The target is an ANTAR domain-containing protein from Methylobacteriaceae, possibly one domain of it: MRAEQADHDIFEMLLRRTITESVIKGLDHGISGATDLVARLRHYARRARQEQLSPQTLQVIASARRLLGDRPGTRLAS

The starting binder was an antibody Fv: VH: QVQLVQSGAEVKKPGASVKVSCKASGYTFSGSSIHWVRQAPGQGLEWMGYIIPSEGFTKYNEKFKGKATMTSDTSASTAYMELSSLRSDDTAVYYCARTPGIFEPIAYWGQGTTVTVSS VL: DIVMTQSPSTLSASVGDRVTITCKASQSIYDNLAWYQQKPGKAPKLLISDASSLQSGVPSRFSGSGSGTEFTLTISSLQPDDFATYFCQQDYIILYTFGQGTKLEIK

Folding the sequences together gives this model.
Amino acid sequence: MRAEQADHDIFEMLLRRTITESVIKGLDHGISGATDLVARLRHYARRARQEQLSPQTLQVIASARRLLGDRPGTRLAS
Amino acid sequence: QVQLVQSGAEVKKPGASVKVSCKASGYTFSGSSIHWVRQAPGQGLEWMGYIIPSEGFTKYNEKFKGKATMTSDTSASTAYMELSSLRSDDTAVYYCARTPGIFEPIAYWGQGTTVTVSS
Amino acid sequence: DIVMTQSPSTLSASVGDRVTITCKASQSIYDNLAWYQQKPGKAPKLLISDASSLQSGVPSRFSGSGSGTEFTLTISSLQPDDFATYFCQQDYIILYTFGQGTKLEIK
């Protein structure tokens, strides 16, 4: 149980880093890169909620979507 | 075009070790992972684990912890899997396979490496 | 651990038939299921992701459905190229588990 949780923590850190790098790259590439990235971020949000990933990870995904102009409705949706 | 090319077939005696290589070519997206999957003769597919070469992160199927060691050499675009203390029931085809990104399905497969363990 | 159970283990069918292969998960995996095709001596090929999303280049006679614990792969009109072994695979909770396979044989 502890070893499994440590693996999940490291996985989530890597996921957050990957999202951050992808957002930076997407903003540099403009519209077409941003469209594909938004679709991927929506997928990440769905999977992260299903797998009950940390609030920090959910927040990073939500923040990334906002930076790319993807507004799913209310700003405080949970 | 993405290709995964594995090292050739191996014949080993019980107690030996084997190291299988998997060389990637073509585009590799940051955060992609290399999986190892085994298939014993006439049997189904069994997921062994994955490595994210850019991060050095590994995740093992609990069954293979202590048996398999997954590593990579990013400069050579090559992933490795070493099997230790081989037994006859380790006889199988071992595939490397790639996901293009996190939460993505395994999409690209190597040709497989047959490892035969016999006395 | 999540166990994936396929049925049937072997299916005999003729060209032109409609066939259905079932995959059951031991707990809910939502729609986090992929289907693979494998021919003898070859590596598996991804057909469907996310339970129902057909991969590029895969014929439209293949379709997937289901969510939660029960999933199906359907081939609407079997072609000679479709005789193979089919595997389902889950990737929920950062783990990957294959079903035991379904061999689709010519009748």
């Amino acid at each position: 149980m502890r070893a499994e949780q440590a693996d999940h923590d490291i996985f989530e850190m890597l996921l957050r880093r990957t999202i951050t790098e992808s957002v930076i790259k997407g903003l540099d590439h403009g519209i077409s890169g941003a469209t594909d990235l938004v679709a991927r971020l929506r997928h990440y949000a769905r999977r992260a909620r299903q797998e009950q990933l940390s609030p920090q990870t959910l927040q990073v995904i939500a923040s990334a979507r906002r930076l790319l102009g993807d507004r799913p409705g209310t700003r405080l949706a949970s | 075009q993405v290709q995964l090319v594995q090292s050739g077939a191996e014949v080993k005696k019980p107690g030996a070790s084997v190291k299988v290589s998997c060389k990637a070519s073509g585009y590799t997206f940051s955060g992609s992972s290399i999986h190892w999957v085994r298939q014993a003769p006439g049997q189904g597919l069994e997921w062994m684990g994955y490595i994210i070469p850019s991060e050095g992160f590994t995740k093992y199927n609990e069954k293979f912890k202590g048996k398999a060691t997954m590593t990579s050499d990013t400069s050579a675009s090559t992933a490795y899997m070493e099997l230790s203390s081989l037994r006859s029931d380790d006889t199988a085809v071992y595939y490397c396979a790639r996901t293009p990104g996190i939460f993505e399905p395994i999409a690209y497969w190597g040709q497989g490496t047959t490892v035969t363990v016999s006395s | 651990d999540i166990v994936m159970t396929q049925s049937p283990s072997t299916l005999s069918a003729s060209v032109g038939d409609r066939v259905t292969i079932t995959c059951k998960a031991s707990q809910s995996i939502y729609d986090n299921l992929a289907w693979y095709q494998q021919k003898p001596g070859k590596a598996p090929k991804l057909l469907i992701s996310d339970a129902s999303s057909l991969q590029s280049g895969v014929p439209s006679r293949f379709s997937g459905s289901g969510s939660g614990t029960e999933f199906t792969l359907t081939i609407s009109s079997l072609q000679p190229d479709d005789f193979a072994t089919y595997f389902c695979q889950q990737d929920y909770i950062i783990l990957y588990t294959f079903g035991q396979g379904t061999k689709l044989e010519i009748k």

The site was largely helical. The heavy chain covered a hydrophobic patch of target Ile10, Phe11, Leu14, Leu15 and Tyr44, while the light chain faced the polar Arg46, Arg47, Gln50 and Glu51. Binder residues carry H: (heavy) or L: (light), unprefixed residues are the target's, and numbering is sequential along each chain. All structures and binding effects are model predictions, and experiments might show otherwise.

## Mutant 1

H:I102T/H:F103M sent computed binding far below that of the start. H:Ile102 and H:Phe103, in CDR-H3, had together covered Phe11, Leu15, Thr18, Tyr44 and Arg47. The mutant could not be placed reliably, perhaps because the pair offered less hydrophobic surface.

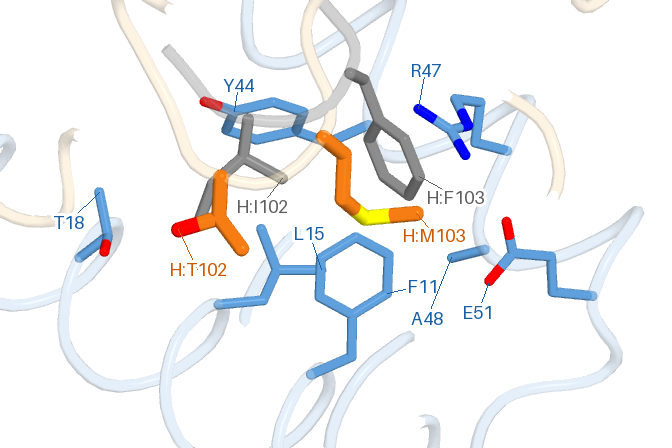
H:I102T/H:F103M, with old side chains gray, new ones orange, and target residues including Phe11, Leu15 and Tyr44 blue. These views use one predicted model apiece and draw its polar contacts as dashes; some don't hold up in repeat predictions, and the text doesn't count them.

## Mutant 2

With H:E55S/H:F103N, the modelled interaction got much weaker, and the start remained the current lead. No dependable pose emerged. Serine cannot reproduce the salt bridge from H:Glu55 to Arg17, and asparagine is a poor substitute for a ring among nonpolar neighbours; either could have mattered.

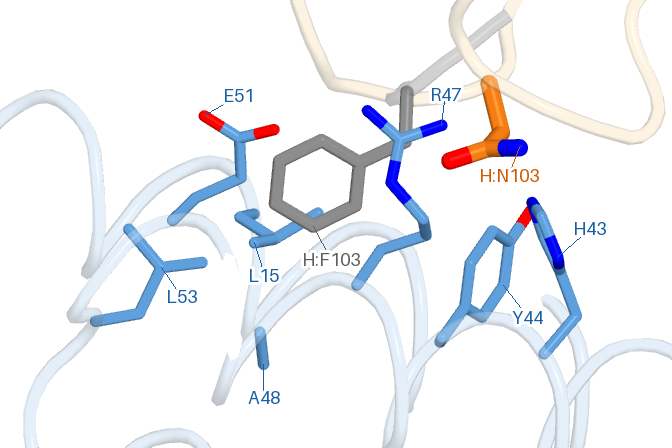
H:F103N with target Leu15, Tyr44 and Arg47.

## Mutant 3

H:K59N/L:N32E badly underperformed the start in silico. H:Lys59 had paired with Asp7, and L:Asn32 had hydrogen-bonded to Arg47 and Gln50. Glutamate might seem suited to a nearby arginine, but the pose was too uncertain to show what it did.

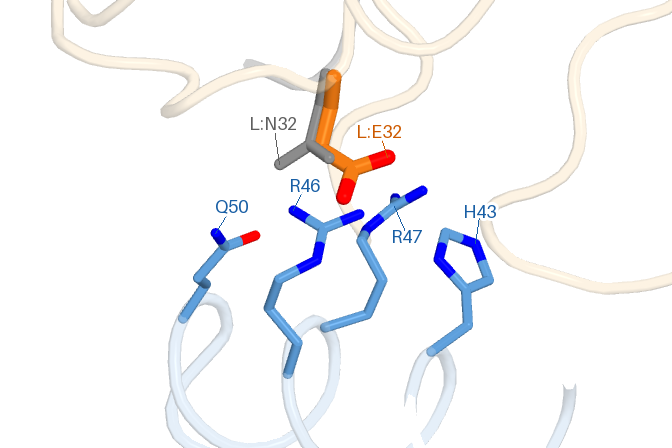
L:N32E laid onto the earlier pose, with target Arg46, Arg47 and Gln50.

## Mutant 4

Computed binding went up with H:F57H/L:Y92L, which became the current lead. H:His57 kept the contact with Ile10 and gained a hydrogen bond to Asp7, while H:Ile52 took over against Leu14. L:Leu92 stayed against Glu51 but lacked the tyrosine's hydrogen bond to the Gln50 backbone, and L:Asp91 lost its salt bridge to Arg47. Neither replacement could be credited alone.

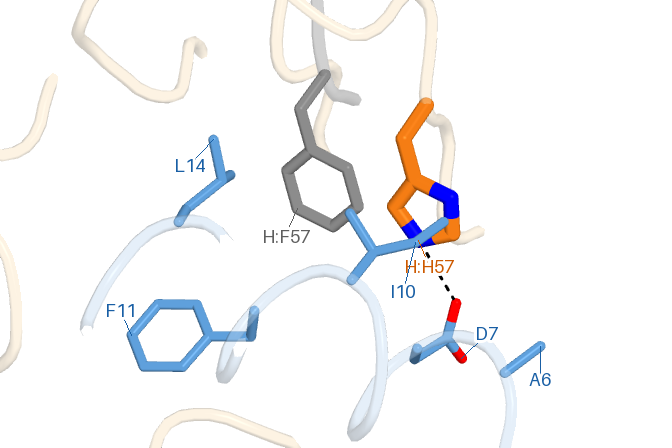
H:F57H with target Asp7, Ile10 and Leu14.

## Mutant 5

L:N32F/L:D50G made the modelled interaction far weaker than the current lead's, leaving no trustworthy pose. The replacements removed groups that had hydrogen-bonded to Arg47 and Gln50 and paired with Arg46, plausibly depriving this polar face of partners.

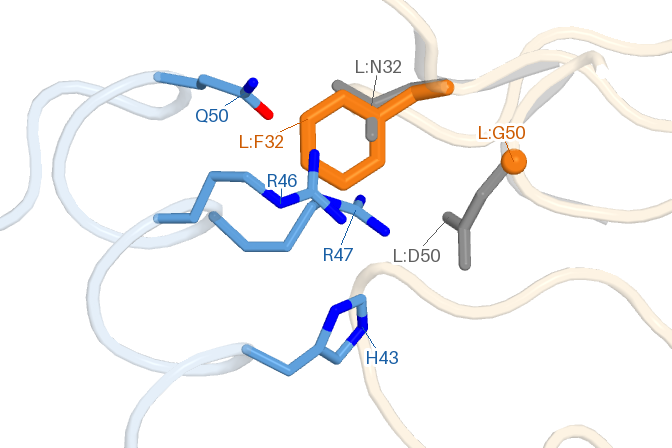
L:N32F/L:D50G laid onto the earlier pose, with target Arg46, Arg47 and Gln50.

## Mutant 6

L:D31N/L:L92S left computed binding about level and was not kept. L:Asn31 only grazed Arg46, where aspartate had formed a salt bridge. L:Ser92 exchanged packing for a hydrogen bond to Glu51, while the L:Ile93 backbone lost its own bond there. The losses were apparently tolerable or offset.

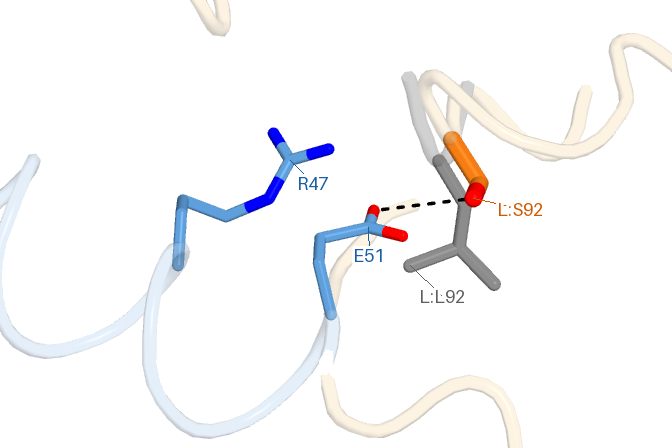
L:L92S with target Arg47 and Glu51.

## Mutant 7

L:Y30M/L:L92E underperformed the current lead in silico. L:Met30 lay against Gln50 as tyrosine had, and the hydrogen bond to Gln50 passed from L:Asn32 to L:Asp31. L:Glu92, however, put a negative charge beside Glu51 where leucine had packed, making repulsion a likely cost.

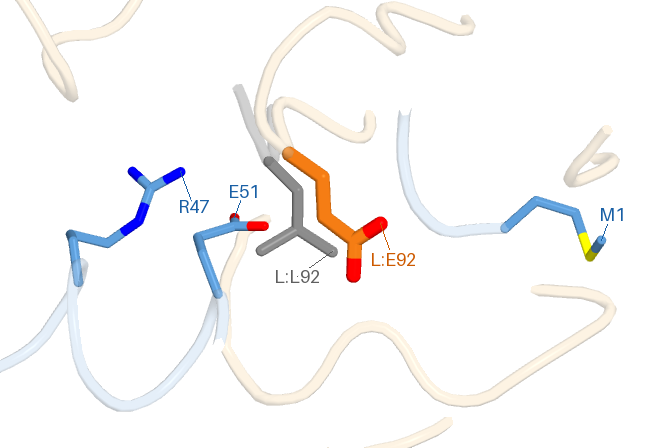
L:L92E with target Arg47 and Glu51.

## Mutant 8

After H:H57R/H:F103E, computed binding dropped steeply. The binder had no reliable placement. Gone were the histidine that met Asp7 and Ile10 and the ring that met Phe11, Leu15 and Tyr44, where burying a carboxylate would probably be costly.

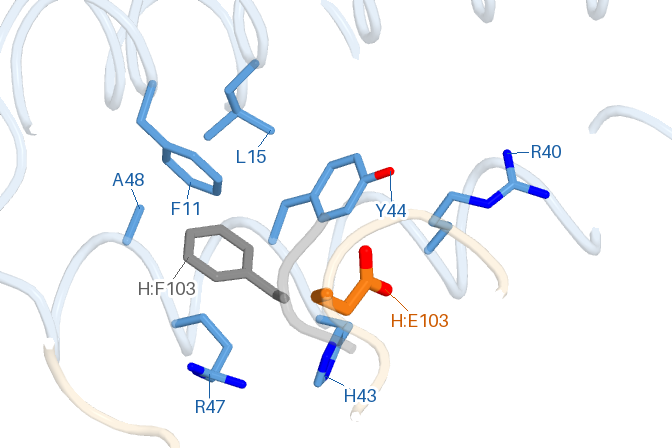
H:F103E laid onto the earlier pose, with target Phe11, Leu15 and Tyr44.

## Mutant 9

The modelled interaction was essentially unchanged by L:D91S/L:I94Q, so the current lead stood. L:Ser91 preserved the hydrogen bond to Arg47, which used the binder's backbone and so did not need aspartate. L:Gln94 merely brushed His8, where isoleucine had packed.

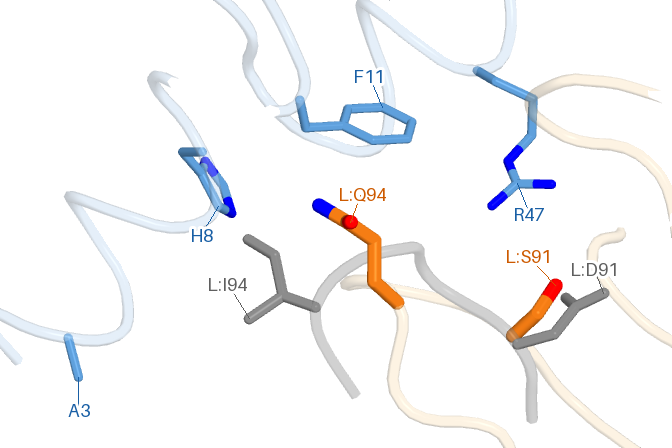
L:D91S/L:I94Q with target His8, Phe11 and Arg47.

## Mutant 10

H:E55M/L:I93Y outperformed the current lead in silico and was carried forward. H:Met55 gave up the Arg17 salt bridge but still lay along Ile10, Met13 and Leu14, which may suit an uncharged chain. L:Tyr93 kept the backbone bond to Glu51 and moved its packing from Phe11 and Glu51 to Arg2. Salt bridges formed from H:Glu104 to Arg40 and L:Asp91 to Arg47, although some other packing on Leu15 and Glu51 was lost.

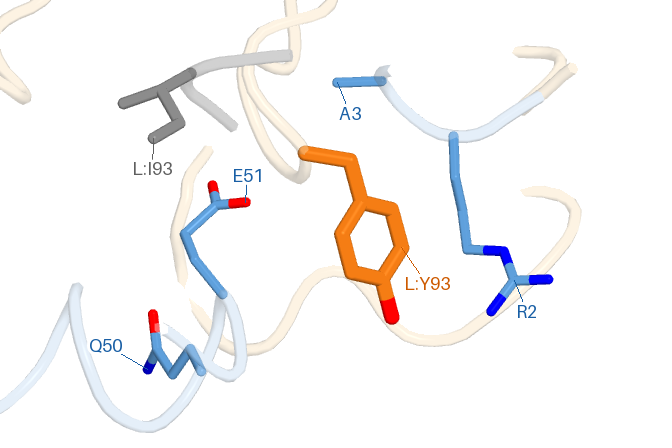
L:I93Y with target Arg2 and Glu51, the old binder laid onto the new pose.

## Mutant 11

With H:H57F/H:I102F, the modelled interaction got stronger, and this mutant became the current lead. H:Ile102 had touched Leu14, Leu15 and Thr18; phenylalanine reached Phe11 and Tyr44 as well. The restored H:Phe57 traded Asp7 for Leu14, and H:Phe103 regained Leu15, while H:Met55 left Ile10 and Met13. Fuller coverage of the hydrophobic patch probably explained the pair's gain.

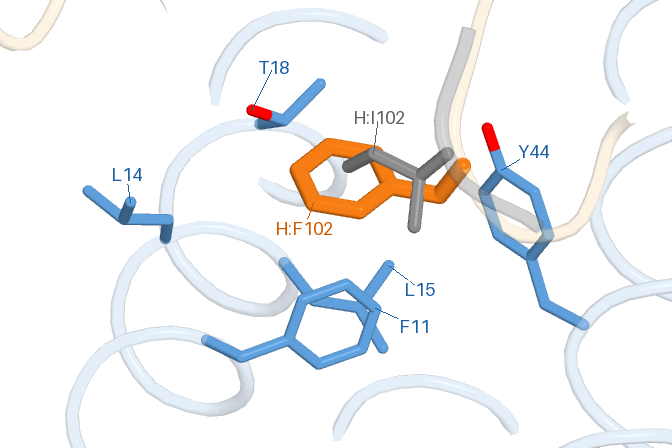
H:I102F with target Phe11, Leu14, Leu15, Thr18 and Tyr44.

## Mutant 12

L:Y30S/L:L95V brought computed binding down. L:Ser30 scarcely reached Gln50, on which the tyrosine had rested, and neither L:Leu95 nor L:Val95 touched the target consistently. Lost packing may have outweighed new contacts with Arg47 and His8, though an indirect effect of L:L95V remained possible.

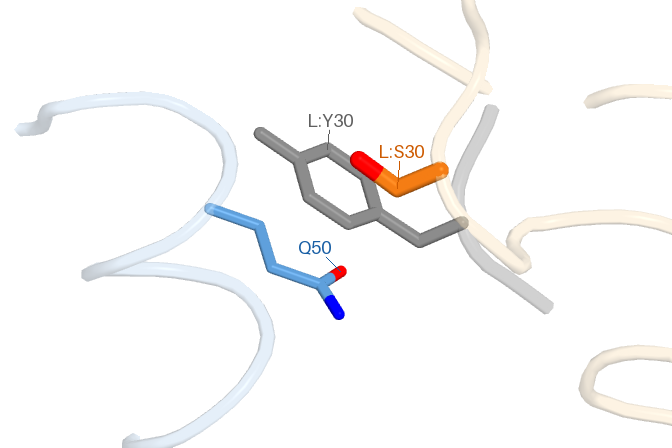
L:Y30S with target Gln50.

## Mutant 13

In silico, L:D31A/L:Y93T underperformed by a wide margin. L:Ala31 lost the Arg46 salt bridge, whereas L:Thr93 held on to Glu51 and added a hydrogen bond. Mutant 6 had lost the same bridge without evident harm, so the contacts did not fully explain this drop.

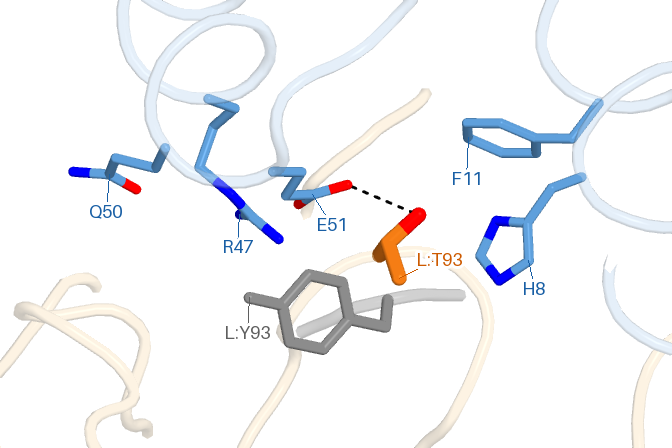
L:Y93T with target His8, Gln50 and Glu51.

## Mutant 14

Computed binding fell sharply with H:F57Y/H:F102S. H:Tyr57 hydrogen-bonded to Asp7 and touched Ile10, much as histidine had in an earlier lead. H:Ser102 retained only Phe11 from the ring's broad footprint, making it the likelier cause.

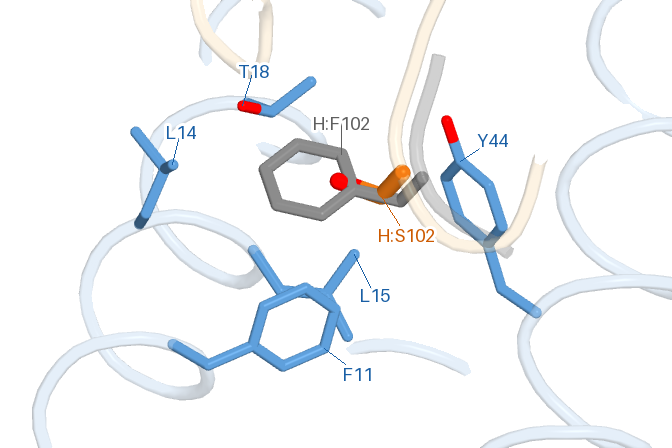
H:F102S with target Phe11, Leu14, Leu15 and Tyr44.

## Mutant 15

H:F102R/L:L92Y greatly weakened the modelled interaction. H:Arg102 kept Phe11 and formed a salt bridge with Glu51, but left the rest of the hydrophobic patch as the pose shifted. L:Tyr92 rested on Glu51 as leucine had. The new charge pair apparently could not repay the lost packing and backbone bonds to Arg47 and Glu51.

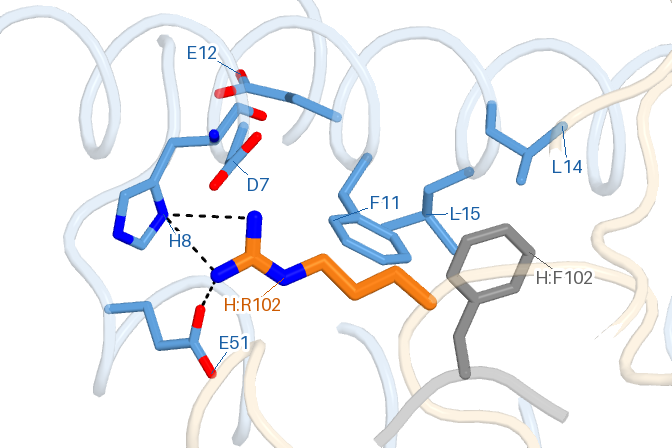
H:F102R with target Phe11, Leu15 and Glu51.

## Mutant 16

For H:F57M/H:K59A, computed binding was far below the current lead's. H:Met57 kept Leu14 but lost Ile10, and H:Ala59 could not pair with Asp7. The binder shifted, taking H:Phe102 off Phe11, Leu14 and Leu15, which suggested that CDR-H2 helped position CDR-H3.

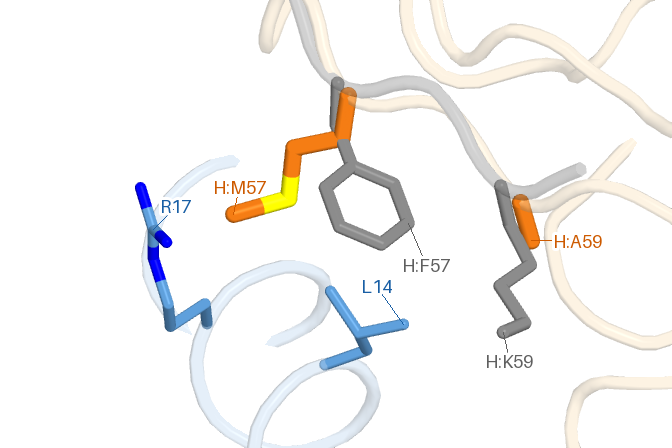
H:F57M/H:K59A with target Leu14 and Arg17, the old binder laid onto the new pose.

## Mutant 17

The modelled interaction got weaker with H:F102I/L:I94F. H:Ile102 held Phe11, Leu15 and Tyr44 but missed Leu14 and Thr18. L:Phe94 kept His8 and Phe11, though both it and H:Lys59 stopped packing against Asp7. This fitted a preference for H:Phe102 without isolating it.

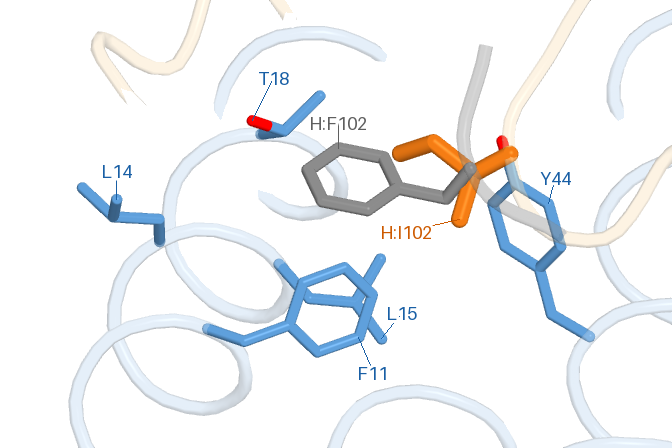
H:F102I with target Phe11, Leu14, Leu15 and Thr18.

## Final design

Mutant 11 was the best design overall: VH: QVQLVQSGAEVKKPGASVKVSCKASGYTFSGSSIHWVRQAPGQGLEWMGYIIPSMGFTKYNEKFKGKATMTSDTSASTAYMELSSLRSDDTAVYYCARTPGFFEPIAYWGQGTTVTVSS VL: DIVMTQSPSTLSASVGDRVTITCKASQSIYDNLAWYQQKPGKAPKLLISDASSLQSGVPSRFSGSGSGTEFTLTISSLQPDDFATYFCQQDLYILYTFGQGTKLEIK

It differed from the start by H:E55M/H:I102F/L:Y92L/L:I93Y and far outperformed it in silico, with an interface predicted at moderate confidence.

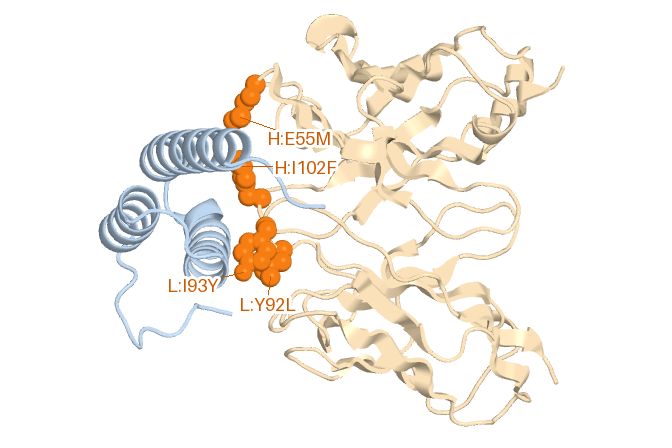
The final complex, with the target pale blue, the binder pale orange and side chains differing from the start as orange spheres.

The predictions favor large hydrophobic side chains over the target's Phe11, Leu14, Leu15 and Tyr44, best supplied here by H:Phe102 and H:Phe103. Beside them, they favor H:Met55 on Leu14, a ring such as H:Phe57 on Ile10, and positive H:Lys59 opposite Asp7. On the polar face, the preferred arrangement has acidic L:Asp31 near Arg46, polar L:Asn32 and aromatic L:Tyr30 at Gln50, and uncharged L:Leu92 and L:Tyr93 against Glu51.

Because replacements came in pairs, each preference is an inference. With that limit, the predictions argue against small polar or charged replacements for the CDR-H3 phenylalanines, removing the lysine at Asp7, stripping polar partners from Arg46 and Arg47 together, and placing an acid beside Glu51.